# A nanobody against a 2-hydroxyacid dehydrogenase domain protein

The starting design was a 123-residue nanobody that sat with its CDR3 loop along a strand of the target and its framework against the adjoining helix. The target was a D-isomer specific 2-hydroxyacid dehydrogenase catalytic domain-containing protein from Armatimonadota. All structures and outcomes here were computed, and none was checked by experiment.

Target sequence: MKSVVISRHALLPAQERALRELGAEVVETCAQYDPDTDNPRWKAQGVEAIFTVALPPSLLARLSEAFRVFTFDMESIGMAHDEAEAKAWCALAPQTRSYLPAREGSLRLLEFRGVSELKIQIQTTRVWEVAP

Starting nanobody: DVQLVESGGGLVQPGGSLRLSCAASGFNSKNQLMSWFRQAPGKEREFIGAIDPGGAGIYYADSEKGRFTISRDNSKNTLYLQMNSLRPEDTAVYYCAAIRSYLSSPPFIKFYWGQGTLVTVSS

Co-folded model of the target and the binder:
């Protein structure tokens, strides 16, 4: 399926493997998303799917209006006190591990766990009823 | 006190073999992920391989070409690295490491490193 990746960071090797195993034909990778510009352009190119990380719900909703939306699931494992320890931790499993800066020089340790498809559902519950 | 002491380094000719040891004290190494790293002059520390708690899994860096073997002797609380077909580019300080996780909120990871043992591969 013709796909676009929205990510500010290079993909981990396991994320790239997941794209291949899911049959994603990546035609574009971008760091930014503008629904008004990008949705029509990607639809005209025959794009079917978007793979992304951590977009706000409003932007995910705009993507889901036009495309199947997938997220790379990243789990926060814990923290490292400095970058040298974070790098060593990632080196143990470079296919799936990364880190991001956190407060006061510490680093958040992340591990890629899988890919989820976004489903948006609207549910309503009656909270007041006309008496019979 | 957690301590790791590497030994068995030295000068070896290309094509030779060497077995490194890492003696652990102050903890039971069979309950920890144990690993080998190396650092050549002017380079960052490079992962070689690791052994899971209980010895269930041993795995190596993708760059490892099948010349190195990791093993553990739980009765001696000791980790080993068998190195075969050594090449000059294997010259480095070899480090043993244990990874411990502290149950805090959020949890913190800490590496305990040995002081290293120098391996020199030269004619």
């Amino acid at each position: 399926m013709k796909s676009v990746v929205i990510s500010r960071h290079a993909l981990l090797p396991a994320q790239e493997r997941a794209l291949r195993e899911l049959g994603a034909e990546v035609v574009e990778t971008c760091a930014q998303y503008d629904p008004d510009t990008d949705n029509p352009r990607w639809k005209a190119q025959g794009v079917e799917a978007i793979f992304t990380v951590a977009l706000p719900p409003s932007l995910l909703a705009r993507l889901s209006e036009a495309f199947r939306v997938f997220t790379f699931d990243m789990e926060s494992i814990g923290m490292a006190h400095d970058e040298a320890e974070a790098k060593a931790w990632c080196a143990l499993a470079p296919q799936t591990r990364s880190y991001l800066p956190a407060r006061e020089g510490s680093l958040r340790l992340l591990e890629f766990r899988g890919v989820s498809e976004l489903k948006i559902q609207i549910q309503t519950t009656r909270v007041w009823e006309v008496a019979p | 006190d957690v301590q790791l002491v590497e030994s068995g380094g030295g000068l070896v000719q290309p094509g030779g073999s060497l077995r490194l040891s890492c003696a652990a004290s102050g903890f039971n190494s069979k309950n920890q992920l144990m690993s080998w790293f190396r650092q050549a002059p002017g380079k960052e520390r490079e992962f070689i391989g690791a052994i899971d708690p209980g010895g269930a899994g041993i795995y190596y860096a993708d760059s490892e070409k099948g010349r190195f073997t990791i093993s553990r002797d739980n009765s001696k609380n000791t980790l080993y690295l068998q190195m075969n077909s050594l090449r000059p580019e294997d010259t480095a300080v070899y480090y043993c490491a244990a990874i411990r996780s502290y149950l805090s909120s959020p949890p913190f990871i800490k590496f305990y490193w040995g002081q290293g043992t120098l391996v020199t591969v030269s004619s």

Numbering runs sequentially along each chain, and residues belong to the nanobody unless marked as the target's. In CDR3, P107 and I109 formed backbone hydrogen bonds with target M79, while F108 covered target M79, A80 and H81. On the helix, F37, F47, F111 and W113 together covered target A88, W89, A91 and L92. Each new design was made from the best so far, the baseline, and compared with it.

## CDR3 along the target strand

Design 1 carried S35N/P106A/K110S/F111M. S35 had grazed target L92, K110 had grazed target E85, and P106 had rested on target M79. F111 had covered target A88, W89 and L92, with a backbone hydrogen bond to target E85. The mutations were predicted to weaken binding. No reliable pose emerged, possibly because the helix had lost an aromatic partner.

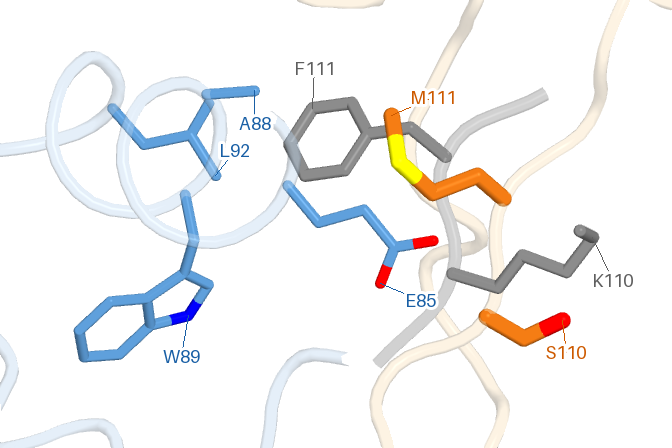
F111M and K110S near target E85, A88, W89 and L92, with old side chains gray, new ones orange and target residues blue. Dashes in these pictures mark polar contacts in a single prediction; the text goes by what most predictions agree on, which may be fewer bonds.

Design 2 introduced I99M/P106L/I109Y/F111Y. I99 and F111 had shared target L92, P106 and I109 had met target M79, and I109 had also touched target L109. The predicted consequence was greatly weakened binding. The nanobody could not be placed with confidence, and the larger, more polar tyrosines may have fitted these hydrophobic sites poorly.

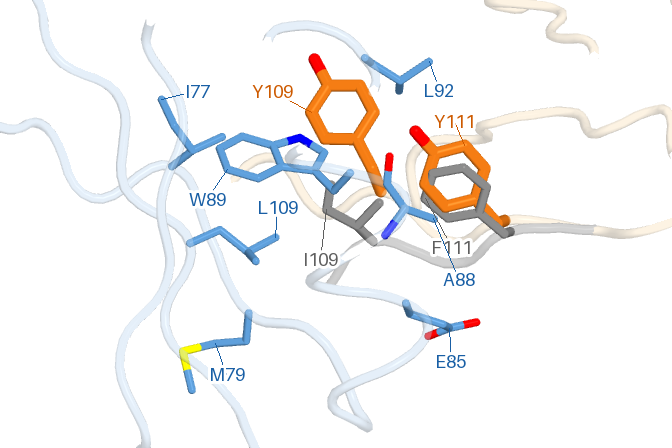
I109Y and F111Y, laid onto the baseline pose, near target M79, A88, W89, L92 and L109.

Design 3 combined S29F/S101D/S104I/P107G. The serines had made no lasting contact, whereas P107 had touched target G78 and bonded to target M79. After these mutations the predicted affinity was higher, and this design became the baseline.

G107 kept the backbone bond, and the pose shifted. Framework R45 gained salt bridges with target D82 and E85, and F37 reached target A84. Meanwhile F47 left target L92, D62 left target Q95, and P106 left target M79. Glycine's flexibility may have let the nanobody settle differently, although no mutation was tested alone.

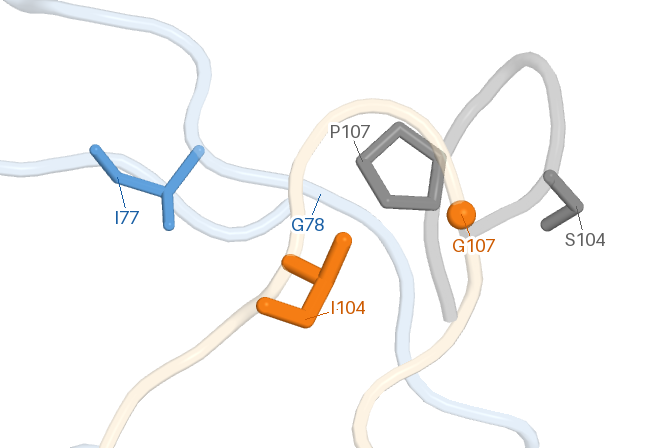
P107G and S104I beside target I77 and G78.

## Where the loops meet strand and helix

Design 4 carried Y59H/I99V/G107R/F111L. Y59 had lain against target A91 and P94, I99 against target A88 and L92, and F111 against target E85 and A88. G107 had bonded to target M79. In the prediction, the set appeared strongly unfavorable to binding. No dependable pose was found, perhaps because the smaller side chains left gaps along the helix.

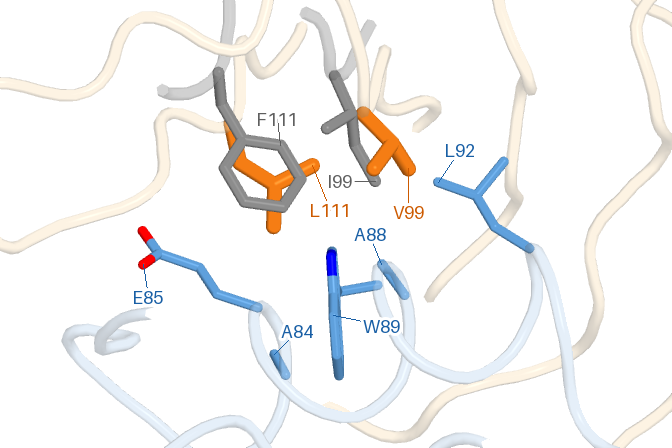
F111L and I99V near target E85, A88, W89 and L92.

Design 5 introduced L33F/S35R/F108Y/I109P. L33 had touched target L92, S35 had lacked a steady partner, and F108 had covered target M79, A80, H81 and S106. Besides its backbone bond, I109 had contacted target A80, E85, W89 and L109. The computed verdict was worse.

In a different pose, F33 met target I77, G78, W89 and L109, while R35 bonded to the target M79 backbone and paired with target E85. Y108 moved to target R103. P109 touched target M79 without the hydrogen bond, plausibly because proline has no backbone NH to donate.

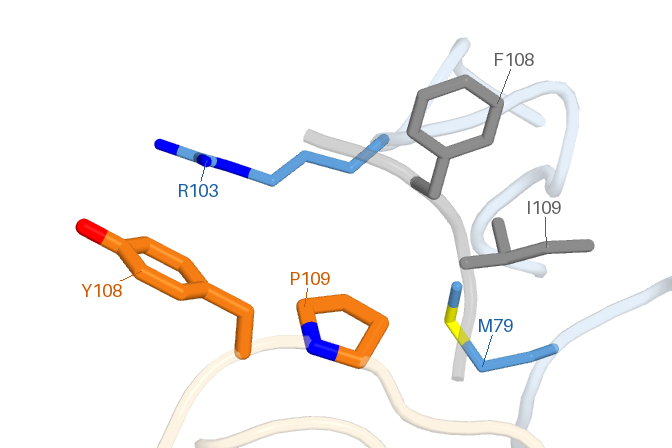
I109P and F108Y near target M79 and R103, with the baseline nanobody laid onto the new pose.

Design 6 combined Y59W/L103Y/F108I/F111H. Y59 had touched target A91 and P94, L103 had touched target I77 and G78, and the phenylalanines had covered strand and helix. The mutations were predicted to weaken binding greatly. With no trustworthy pose, the loss of both phenyl rings was only a candidate explanation.

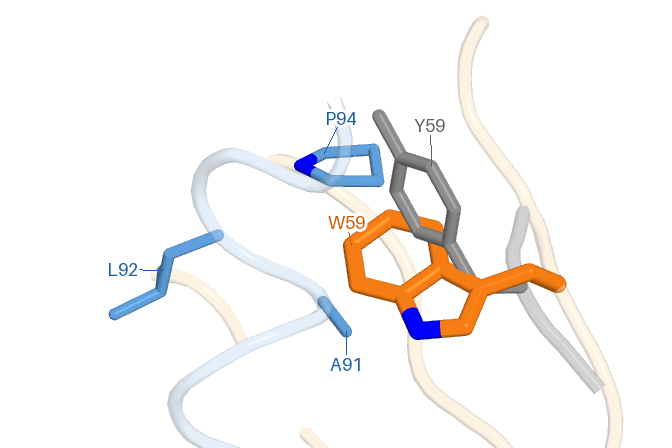
Y59W, laid onto the baseline pose, near target A91, L92 and P94.

Design 7 carried I99L/S105V/F108Y/I109T. I99 had met target A88 and L92, S105 had made no steady contact, and F108 and I109 had lain along target M79. The predicted consequence was much weaker binding. The pose was unresolved, and polar threonine may have been a poor partner for target W89 and L109.

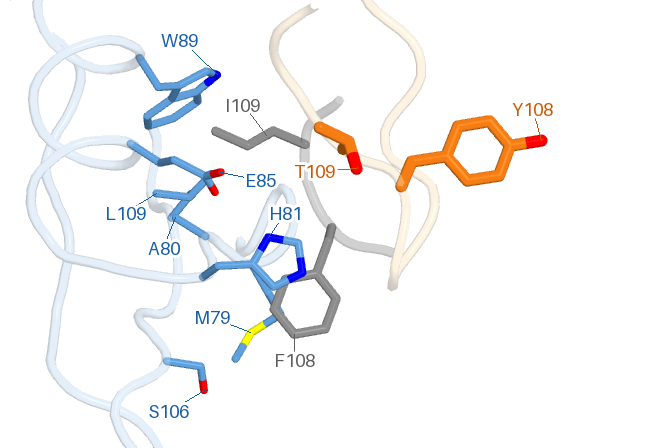
I109T and F108Y, laid onto the baseline pose, near target M79, H81, W89 and L109.

Design 8 introduced S35G/Y59F/G107I/F108L. S35 had lacked a steady partner, Y59 had rested on target A91 and P94, and G107 and F108 had engaged target M79. Afterward the predicted affinity was far lower. No convincing pose remained, perhaps because branched isoleucine restricted the backbone where it paired with the strand.

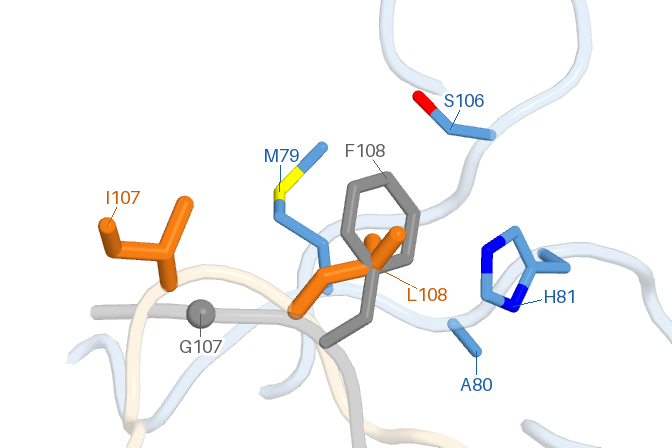
F108L and G107I beside target M79, A80, H81 and S106.

Design 9 combined L33A/G54E/P106G/I109L. L33 had touched target L92, G54 and P106 had made no steady contact, and I109 had reached both strand and helix. The set appeared favorable to predicted binding, and it joined the mutations of design 3 in the baseline.

A33 still reached target L92, E54 found no partner, and G106 brushed target I77, G78 and M79. The nanobody's L109 kept the backbone bond to target M79 and the packing against target W89 and L109, but left target A80 and E85. The contacts did not clearly explain the gain, though a more flexible loop may have helped.

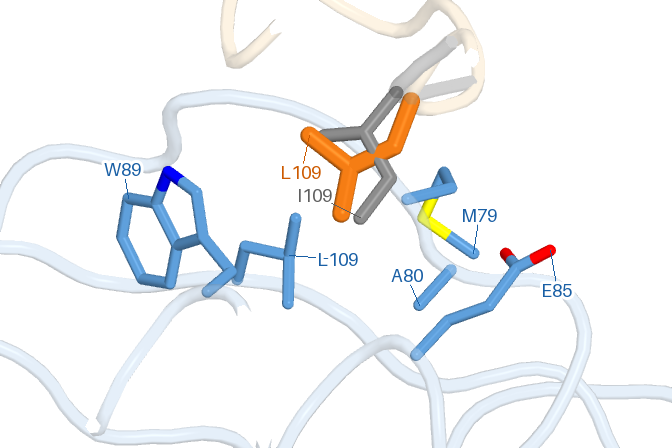
I109L among target M79, A80, E85, W89 and L109.

## Around target L92

Design 10 carried A50T/Y59Q/I99Y/G106L. A50, Y59 and I99 had all touched target L92, while G106 had skimmed the strand. The prediction came out worse. T50 kept target L92 and Y99 added target W89, but Q59 held only target A91 and P94, and L106 had no steady contact. Losing the ring at 59 or the flexibility at 106 may have outweighed the added packing.

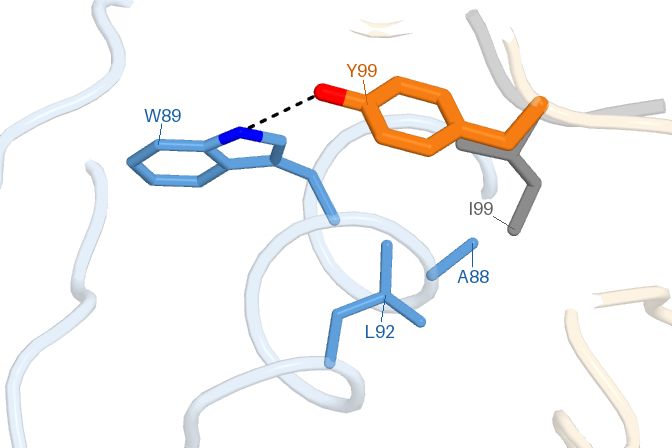
I99Y near target A88, W89 and L92.

Design 11 introduced Y59W/I99W/F108V/F111I. Y59 and I99 had shared target L92, F108 had covered the strand, and F111 had met target E85 and A88. The mutations were predicted to weaken binding severely. Placement became uncertain, possibly because the tryptophans crowded the helix while valine and isoleucine underfilled the aromatic sites.

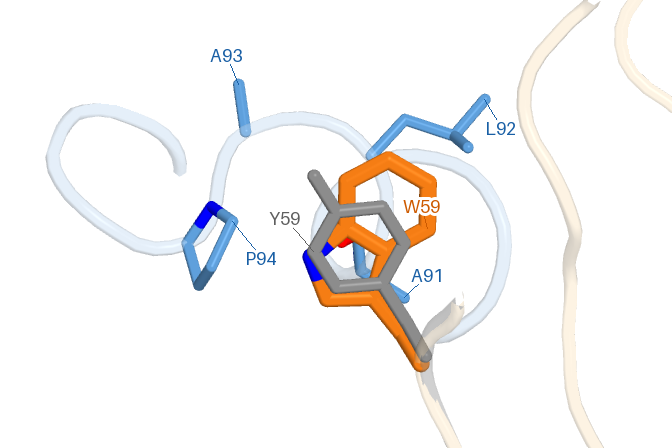
Y59W, laid onto the baseline pose, near target A91, L92, A93 and P94.

Design 12 combined Q32Y/G55R/I99F/S105R. I99 had touched target L92 and S105 had grazed target I77, while Q32 and G55 had no steady partners. The predicted consequence was roughly preserved binding, so the baseline stayed. F99 spread over target A88, W89 and L92, Y102 hydrogen-bonded to target R97 and E111, and W113 met target E85, while Y59 left target P94. Position 99 apparently had room for a ring, but the added contacts brought no clear gain.

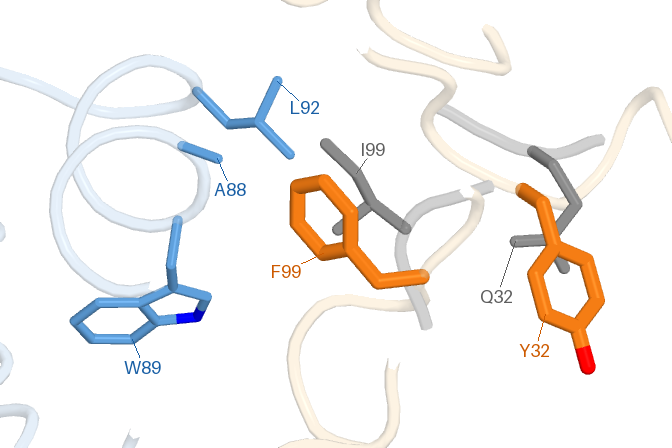
I99F and Q32Y, shown with target A88, W89 and L92.

## The strand contact and its surroundings

Design 13 carried A33V/Y59W/G107N/F108Q. A33 and Y59 had contacted target L92, and G107 and F108 had engaged target M79. After these mutations the predicted affinity was far lower. There was no reliable pose, and polar glutamine was probably a poor substitute for a flat hydrophobic ring.

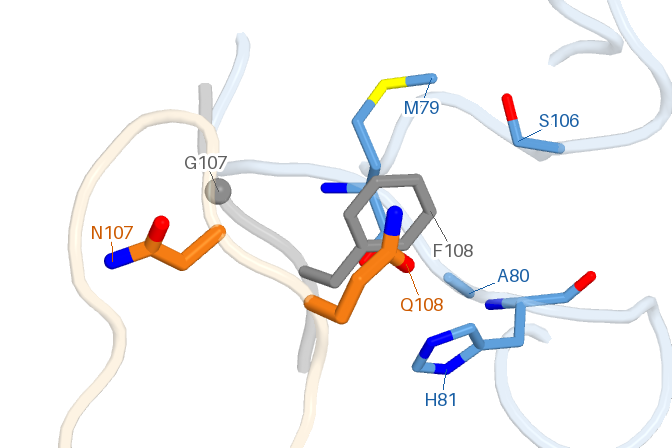
F108Q and G107N beside target M79, A80, H81 and S106.

Design 14 introduced K30S/Q32Y/R100N/S105R. Of the old residues, only S105 had made even a light contact, with target I77. The set appeared largely inconsequential for predicted binding and was not kept. None of the new side chains engaged the target steadily, and Y59 lost target P94. These positions probably lay outside the working interface.

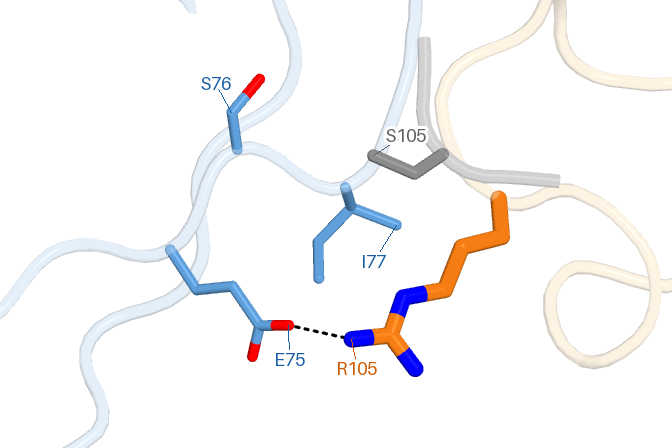
S105R near target E75, S76 and I77.

Design 15 combined Y59K/D101E/F108I/F111N. D101 had lacked a steady contact, Y59 and F111 had lain on the helix, and F108 had lain on the strand. The computed verdict was far worse. No pose could be trusted, plausibly because aromatic packing had been removed from both surfaces at once.

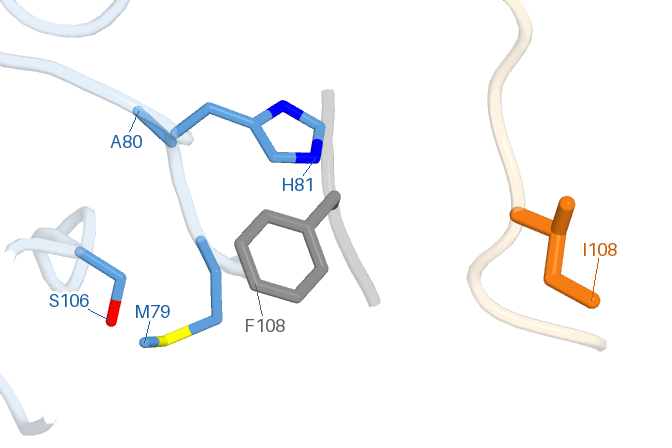
F108I, laid onto the baseline pose, beside target M79, A80, H81 and S106.

Design 16 carried A50E/I99L/D101L/F108Y. A50 and I99 had touched target L92, D101 had no steady partner, and F108 had covered target M79, A80, H81 and S106. The mutations were predicted to weaken binding greatly. The pose was again unresolved, and either a charge beside target L92 or the added hydroxyl at 108 may have disturbed the packing.

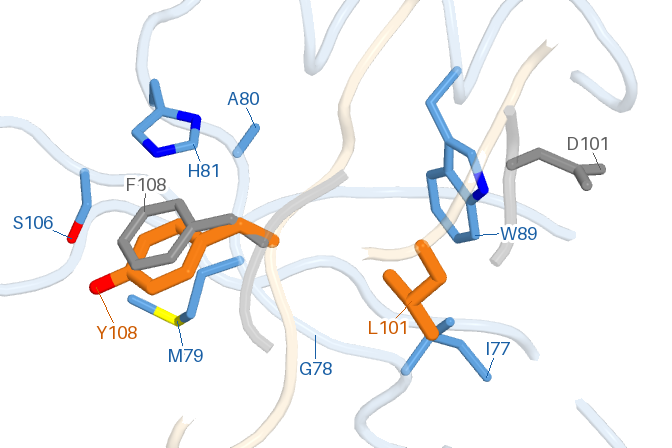
F108Y and D101L, shown with target I77, M79, H81, W89 and S106.

## The interface as a whole

The best design overall was design 9, which carried S29F/L33A/G54E/S101D/S104I/P106G/P107G/I109L. Its predicted binding was far better than that of the starting design, and its interface was modelled with moderate confidence.

Final nanobody: DVQLVESGGGLVQPGGSLRLSCAASGFNFKNQAMSWFRQAPGKEREFIGAIDPEGAGIYYADSEKGRFTISRDNSKNTLYLQMNSLRPEDTAVYYCAAIRDYLISGGFLKFYWGQGTLVTVSS

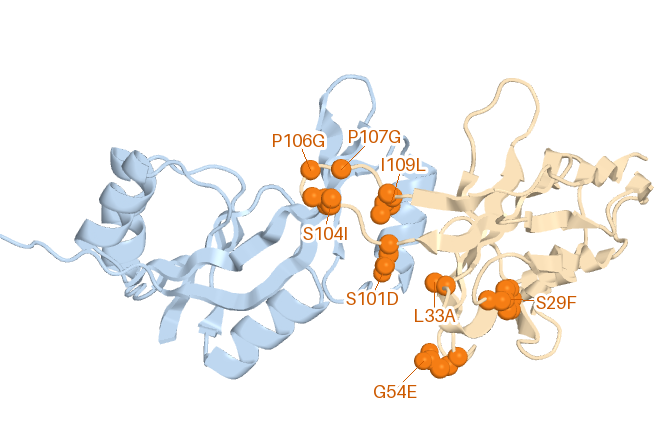
The whole final complex, with the target pale blue, the nanobody pale orange and side chains that differ from the start as orange spheres.

Because mutations always came in groups, the preferences of single positions remained inferences. Along the strand, the predictions favored backbone pairing of positions 107 and 109 with target M79. They preferred glycines at 106 and 107, phenylalanine at 108, and leucine or isoleucine at 109 against target W89 and L109.

Along the helix, they favored aromatic F37, F47, Y59 and F111 over the target's small A84, A88 and A91, with positive R45 facing target D82 and E85. Target L92 was best served by alanines at 33 and 50 and by isoleucine or phenylalanine at 99.

The predictions disfavored every design that replaced Y59, F108 or F111, even conservatively. They also went against designs with arginine, isoleucine or asparagine at 107, with proline, threonine or tyrosine at 109, or with glutamate at 50. Peripheral positions 30, 32, 55, 100 and 105 tolerated change without predicted benefit.